# Recognition of a tail terminator protein by a helical minibinder

The target, a tail terminator protein: MAGVDITEDLRIYPILAELNACLCAALGDGSPCFCGILVGPDTPVEYVGECEDGDGEASCGAAYVSLTGAYQTERFPEPLQYPTCNAVMAYNISVGVLRCTPIGEEDGGPISPEELERITLRALSDMKAIRQAIQCCFMRSFRNVKVVMGVFTPIPSEGGVVGGEWPIIVREDIEV

The starting binder, 67 residues long: GRRRRKRSPEFKKELREIRRLLREANEAYAALLQTGNPSDEEKREALRRIYEAQAADHELIESWKRS

Folding the sequences together gives this model.
Amino acid sequence: MAGVDITEDLRIYPILAELNACLCAALGDGSPCFCGILVGPDTPVEYVGECEDGDGEASCGAAYVSLTGAYQTERFPEPLQYPTCNAVMAYNISVGVLRCTPIGEEDGGPISPEELERITLRALSDMKAIRQAIQCCFMRSFRNVKVVMGVFTPIPSEGGVVGGEWPIIVREDIEV
Amino acid sequence: GRRRRKRSPEFKKELREIRRLLREANEAYAALLQTGNPSDEEKREALRRIYEAQAADHELIESWKRS
């Protein structure tokens, strides 16, 4: 058992978990059935689903905080060219929400303009929740971390799933 | 038409239970963070609870992908 127990780690895992907790809380009753931590750059469509006997469409989807990369830095967010054992870590993280949507009309035609508008408004509401989770919850609870906000990226419809994600870079706490 | 592989009733029931446990673990951690200054040990215990639920979710999803 010569390994690192990540649940004992007080650096990367607490960052991901606190950010995810903030995301789940910001979504509140509108949170998808899955709201959790992932690793990797792929859109996690396999985690999309609904909880039976839930609130129907509101629960169908997936909310996530995904670690997509890590690097060492001395002048955050610049990468460190000569890595050392004591260098501060920076983490590339995507914060996202996926929602279930109709694939099309019963005759195979495109979804109605009214349905498209509803999907769009939900995506904007989710974007707002993601921003609040990062800036109004996570950043306020982590006074020694730094965050660089990337560009919110809509995720186009893919097999009845749409959404968006906000890439960020988080510098781990500097030792007190 | 729809060609997606359907999830069995047994899979859906198992997934619902795991997702409930994950939701409860996330809520417990959020509450812990909001109630003052939790100890490192309190944080570690709450994080372990989240990790275990997520590991179960991941294992179930991977099992479904292979079946």
């Amino acid at each position: 058992m010569a390994g690192v127990d990540i649940t004992e780690d007080l650096r990367i895992y607490p960052i991901l978990a606190e950010l995810n907790a903030c995301l789940c809380a910001a979504l509140g009753d509108g949170s998808p059935c899955f709201c959790g931590i992932l690793v990797g750059p792929d859109t996690p469509v396999e985690y999309v689903g609904e909880c039976e006997d839930g609130d129907g469409e509101a629960s169908c989807g997936a909310a996530y905080v995904s670690l997509t990369g890590a690097y060492q830095t001395e002048r955050f967010p610049e990468p460190l060219q000569y890595p050392t054992c004591n260098a501060v870590m920076a983490y590339n993280i995507s914060v996202g929400v996926l929602r279930c949507t109709p694939i099309g009309e019963e005759d195979g035609g495109p979804i109605s303009p009214e349905e498209l508008e509803r999907i769009t408004l939900r995506a904007l509401s989710d974007m707002k929740a993601i921003r609040q989770a990062i800036q109004c919850c996570f950043m306020r609870s982590f006074r020694n971390v730094k965050v660089v906000m990337g560009v919110f990226t809509p995720i186009p419809s893919e097999g009845g799933v749409v959404g968006g994600e906000w890439p960020i870079i988080v510098r781990e706490d500097i030792e007190v | 038409g729809r060609r997606r592989r359907k999830r069995s009733p047994e899979f859906k029931k198992e997934l619902r239970e795991i997702r409930r446990l994950l939701r409860e673990a996330n809520e417990a951690y959020a509450a812990l963070l909001q109630t003052g200054n939790p100890s490192d040990e309190e944080k570690r215990e709450a994080l372990r609870r989240i990790y275990e639920a997520q590991a179960a979710d991941h294992e179930l999803i991977e099992s479904w992908k292979r079946s």

The binder lays two helices across a site of mixed character. Its first helix meets a helical stretch of the target from Ala17 to Cys24, along with target Cys33, Phe34 and Cys35. Its second helix runs from target Glu8 and Tyr13, past the strand at Gly36 and Ile37, to Glu46 and Tyr47.

All structures and binding outcomes described here are computational predictions, and none comes from an assay. Each mutant is compared with the current lead, which at first is the starting binder.

## 1. L33I

Set against the current lead, the L33I mutant is predicted to bind more weakly. Binder Leu33, in the first helix, rests against target Glu18. Isoleucine only grazes target Glu18 and Ser141, and binder Asn26 loses its packing against target Cys24. The two side chains are isomers, so the likely cause is shape: isoleucine branches closer to the backbone.

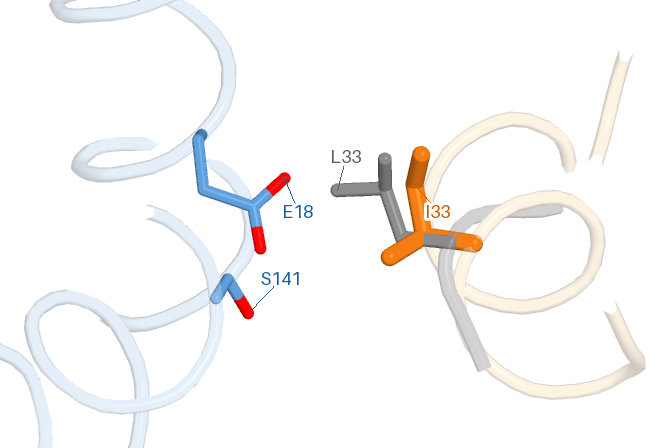
L33I near target Glu18 and Ser141, with the old side chain in gray, the new one in orange and target residues in blue. The close-ups each come from a single predicted structure, whose polar contacts are dashed; only those that persist from model to model count as bonds in the text.

## 2. R23I

The predicted effect of R23I is to reduce binding sharply. Binder Arg23, in the first helix, makes only glancing contact with target Cys51, yet the mutant cannot be placed reliably on the target. So slight a contact does not explain so large a loss.

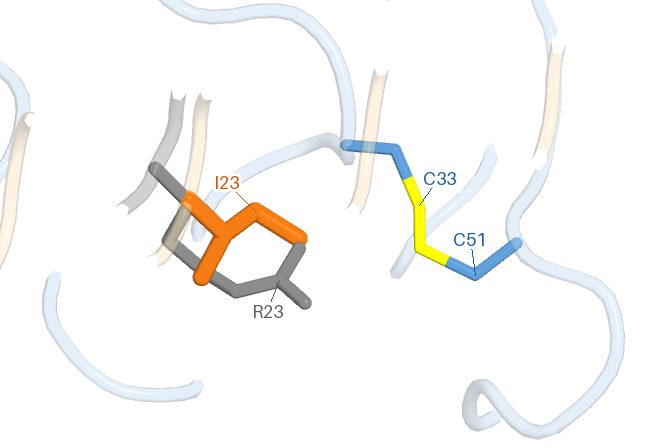
R23I with target Cys33 and Cys51.

## 3. L22Y

The L22Y mutant is expected to bind the target far worse. Binder Leu22, in the first helix, makes a nonpolar contact with the ring of target Phe34. With tyrosine, no dependable bound arrangement emerges. Its larger, rigid ring and polar hydroxyl may not fit a space that suits leucine.

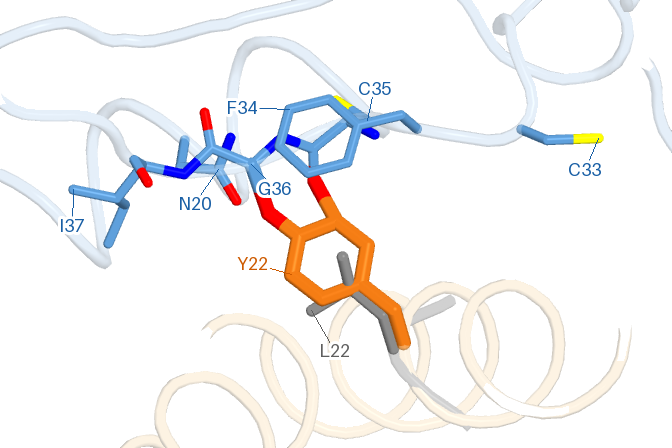
L22Y beside target Asn20 and the segment from Cys33 to Ile37.

## 4. Y29L

Compared with the current lead, Y29L gives much weaker computed binding. Binder Tyr29, in the first helix, covers target Ala17 and Glu18 and hydrogen-bonds to the glutamate. The mutant's position on the target is uncertain. Leucine has neither the broad ring nor the hydroxyl, and either loss could matter.

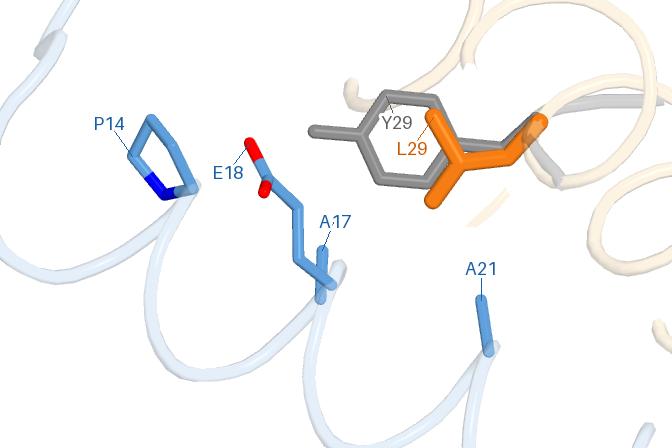
Y29L, laid onto the earlier design's pose, with target Pro14, Ala17, Glu18 and Ala21.

## 5. R44D

R44D greatly reduces predicted binding. Binder Arg44, in the second helix, forms a salt bridge with target Glu8, hydrogen-bonds to its backbone, and lies against both it and target Leu10. The mutant yields no trustworthy complex. Reversing the charge beside a glutamate plausibly turns attraction into repulsion.

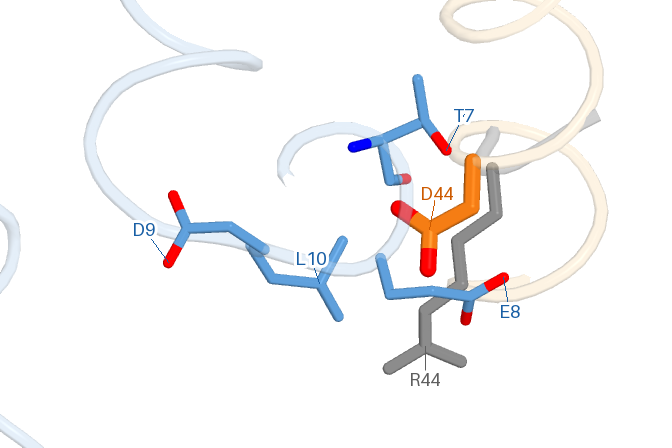
R44D, laid onto the earlier design's pose, with target Thr7, Glu8, Asp9 and Leu10.

## 6. N26Q

The N26Q mutant is predicted to bind the target less well. Binder Asn26, in the first helix, hydrogen-bonds to target Asn20 and the backbone of target Cys35. Glutamine keeps these bonds but gives up the packing against target Cys24. Elsewhere, binder Leu22 loses its contact with target Phe34, while binder Arg23 gains a hydrogen bond to target Ser31. The longer amide seems to preserve its polar contacts at the expense of the surrounding fit.

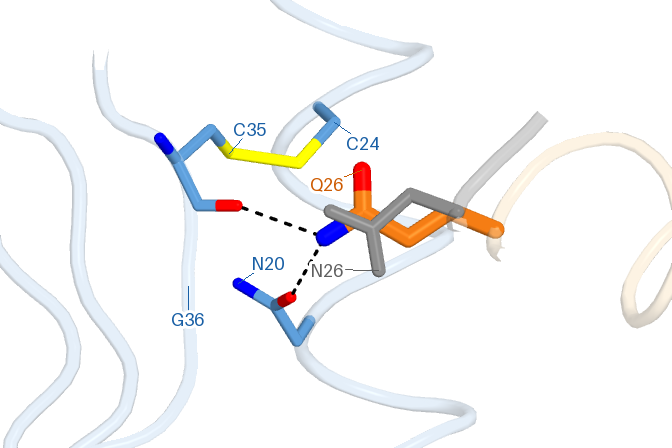
N26Q among target Asn20, Cys24, Cys35 and Gly36.

## 7. R44Y

Relative to the current lead, the R44Y mutant is modelled as a far weaker binder. Tyrosine leans on target Thr7 and abandons arginine's contacts with target Glu8 and Leu10. Binder Arg48 also loses its salt bridge to target Glu8. Together with R44D, this suggests that position 44 benefits from a positive charge, which aromatic packing does not replace.

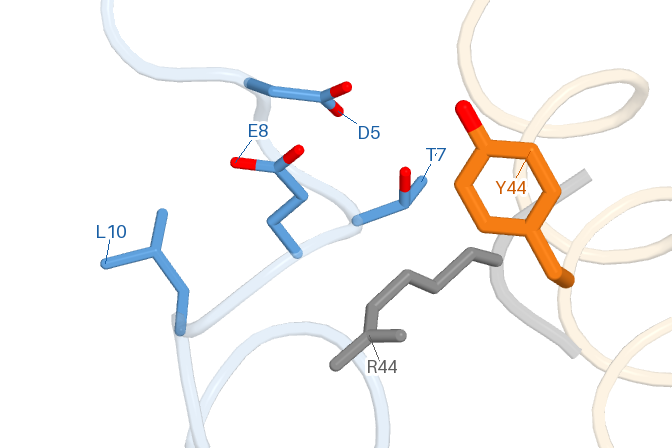
R44Y with target Asp5, Thr7, Glu8 and Leu10.

## 8. Q54N

The computed effect of Q54N is to strengthen binding. Binder Gln54, in the second helix, sits against target Gly36 and Ile37 and hydrogen-bonds to the Ile37 backbone. Asparagine retains the bond and the Ile37 packing, but not the Gly36 contact. No new contact explains the gain, though a shorter side chain may make the same bond with less flexibility to give up. This mutant becomes the current lead.

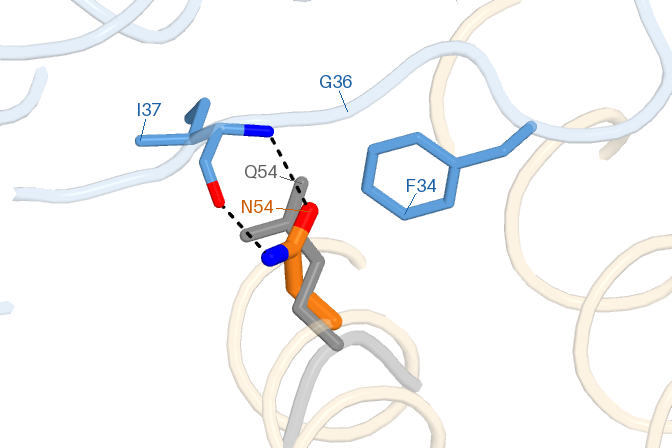
Q54N beside target Phe34, Gly36 and Ile37.

## 9. R3W

The R3W mutant is expected to bind the target about as well as the current lead. Binder Arg3, in the N-terminal loop, has no lasting contact with the target. Tryptophan settles against target Val48, Cys60, Cys100, Gly160 and Val161 and hydrogen-bonds to the backbone of target Gly159. The cost of ordering a flexible tail may offset these contacts. The mutation is not kept.

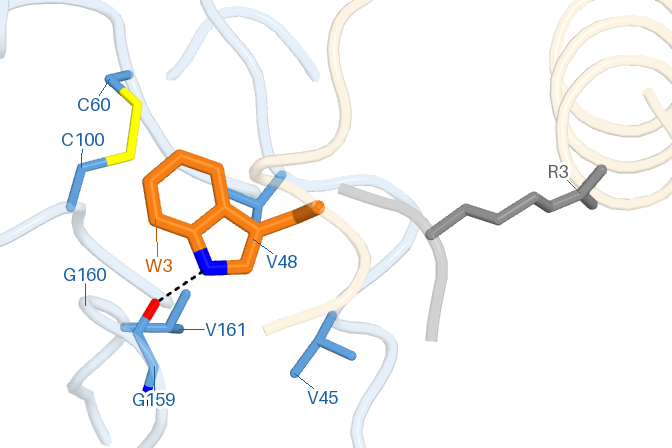
R3W, with the old binder laid onto the new pose, among target Val45, Val48, Cys60, Cys100 and Gly159 to Val161.

## 10. A30S

Side by side, the A30S mutant and the current lead are predicted to bind about equally. Binder Ala30, in the first helix, only brushes target Ala21, and serine does the same. The added hydroxyl finds no partner on the target, and the lead is unchanged.

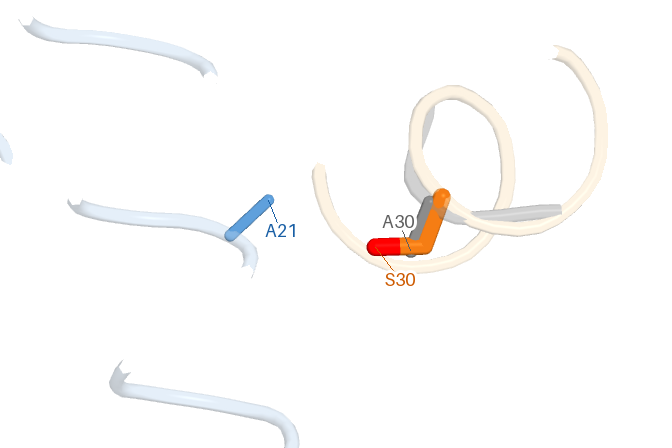
A30S opposite target Ala21.

## 11. N54V

N54V severely weakens modelled binding. Binder Asn54 rests on target Ile37 and hydrogen-bonds to its backbone, whereas the valine mutant has no well-defined binding mode. Valine's side chain cannot form that bond, and its branching sits poorly in a helix. Since glutamine and asparagine both make the bond, the amide is probably what this position needs.

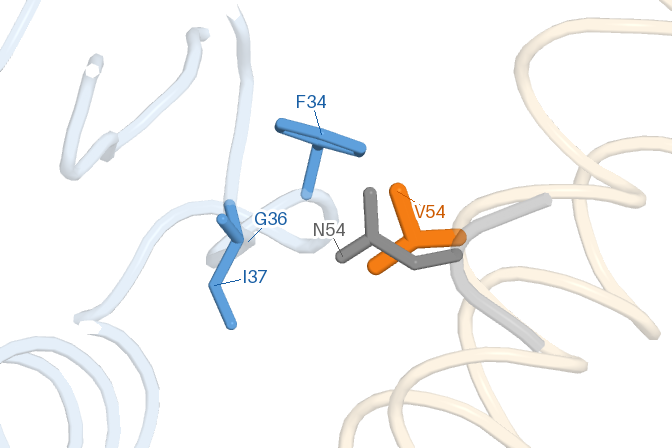
N54V with target Phe34, Gly36 and Ile37.

## 12. D57I

The D57I mutant is computed to bind the target far worse. Binder Asp57, in the second helix, lies against target Phe34. A nonpolar replacement might seem a natural partner for that ring, but the mutant does not dock convincingly. Isoleucine's bulk may interfere, although the contacts leave the cause open.

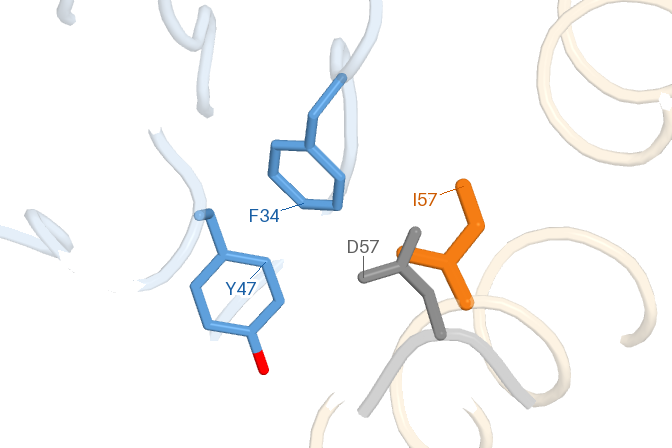
D57I near target Phe34 and Tyr47.

## 13. R44K

Against the current lead, the R44K mutant shows about the same predicted affinity. Like binder Arg44, lysine forms a salt bridge with target Glu8, although its packing shifts from Glu8 to target Leu10. A like-charge approach between binder Glu62 and target Glu46 also disappears. Tolerance of lysine, but not of aspartate or tyrosine, points to a long, positive side chain as the useful feature. The lead keeps arginine.

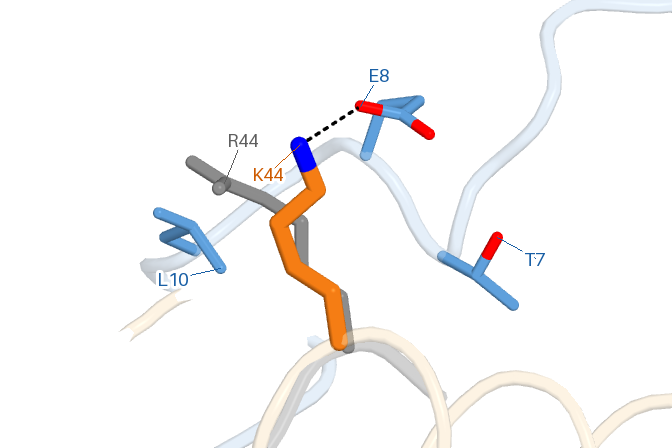
R44K with target Thr7, Glu8 and Leu10.

## 14. Y51F

Y51F leaves expected binding essentially as it was. Binder Tyr51, in the second helix, nestles against target Ile6, Thr7 and Tyr13, with a backbone hydrogen bond to Tyr13. Phenylalanine keeps only the packing with Ile6 and Tyr13, which suggests that the ring does most of the work. The mutation is not carried forward.

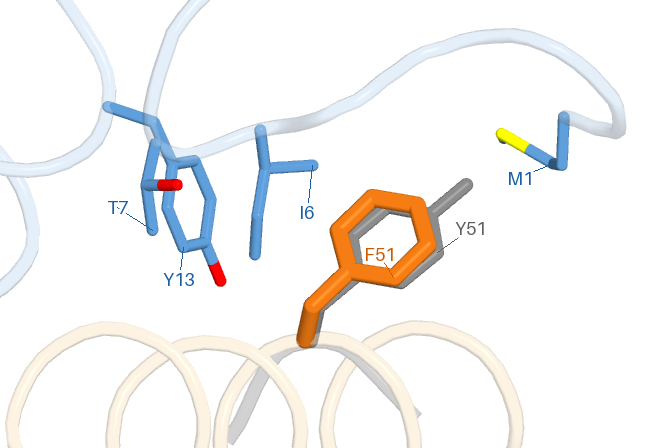
Y51F among target Met1, Ile6, Thr7 and Tyr13.

## 15. R19Y

The R19Y mutant is predicted to bind the target much more poorly. Binder Arg19, in the first helix, stretches along target Cys33, Phe34 and Cys51 and hydrogen-bonds to the backbone of target Tyr47. With tyrosine, the complex is no longer reliably defined. A rigid ring probably cannot reproduce arginine's flexible stem and hydrogen-donating tip.

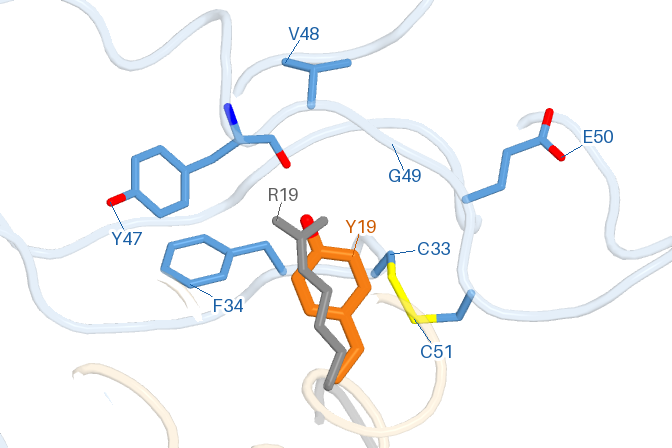
R19Y, laid onto the earlier design's pose, with target Cys33, Phe34 and Tyr47 to Cys51.

## 16. A30L

Compared with the current lead, the A30L mutant is predicted to bind more tightly. Where binder Ala30 scarcely reaches target Ala21, leucine packs against it. The longer nonpolar side chain appears to close a gap that both alanine and serine leave open. This mutant becomes the current lead.

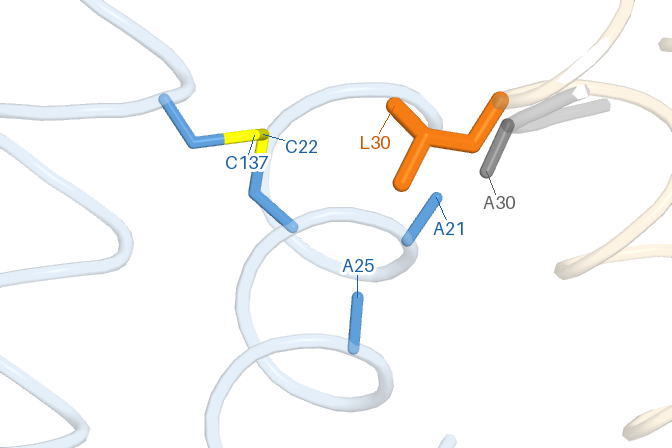
A30L facing target Ala21, Cys22, Ala25 and Cys137.

## The resulting design and the target's preferences

The best design overall carries Q54N and A30L. It is predicted to bind far better than the starting binder, and its interface is modelled with confidence.

Its sequence: GRRRRKRSPEFKKELREIRRLLREANEAYLALLQTGNPSDEEKREALRRIYEANAADHELIESWKRS

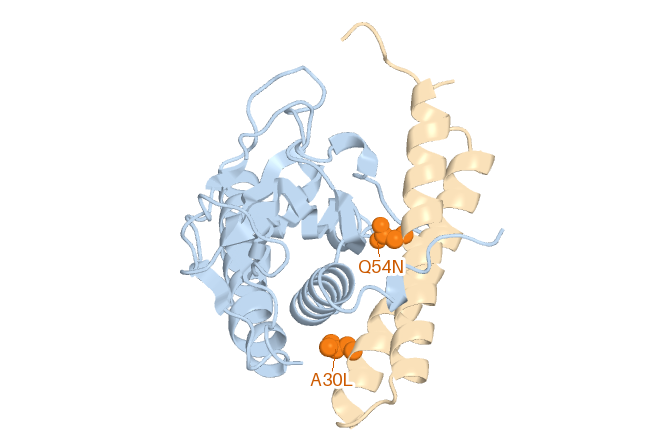
The whole final complex, with the target in pale blue, the binder in pale orange and the side chains that differ from the start as orange spheres.

On the binder's first helix, the predictions favor leucine at position 22 against target Phe34, at 30 against target Ala21 and at 33 against target Glu18, with binder Tyr29 covering target Ala17 and Glu18. They also favor keeping binder Arg19, which reaches the backbone of target Tyr47, and binder Arg23, whose role is unexplained. At binder positions 26 and 54, which bond to the backbone of the target's strand, the short amide of asparagine is preferred to glutamine.

On the second helix, the predictions accept tyrosine or phenylalanine at position 51, against target Ile6 and Tyr13, and prefer aspartate to isoleucine at 57. Position 44 favors arginine or lysine near the target's acidic N-terminal stretch. The exact pairing there is uncertain, since in the final model binder Arg44 rests on target Thr7 and binder Arg48 pairs with target Asp5.

The changes to avoid, by these predictions, are removing the positive charge at binder position 44, placing tyrosine at 19 or 22, trading the ring at 29 for leucine, and introducing β-branched side chains at 23, 33, 54 or 57.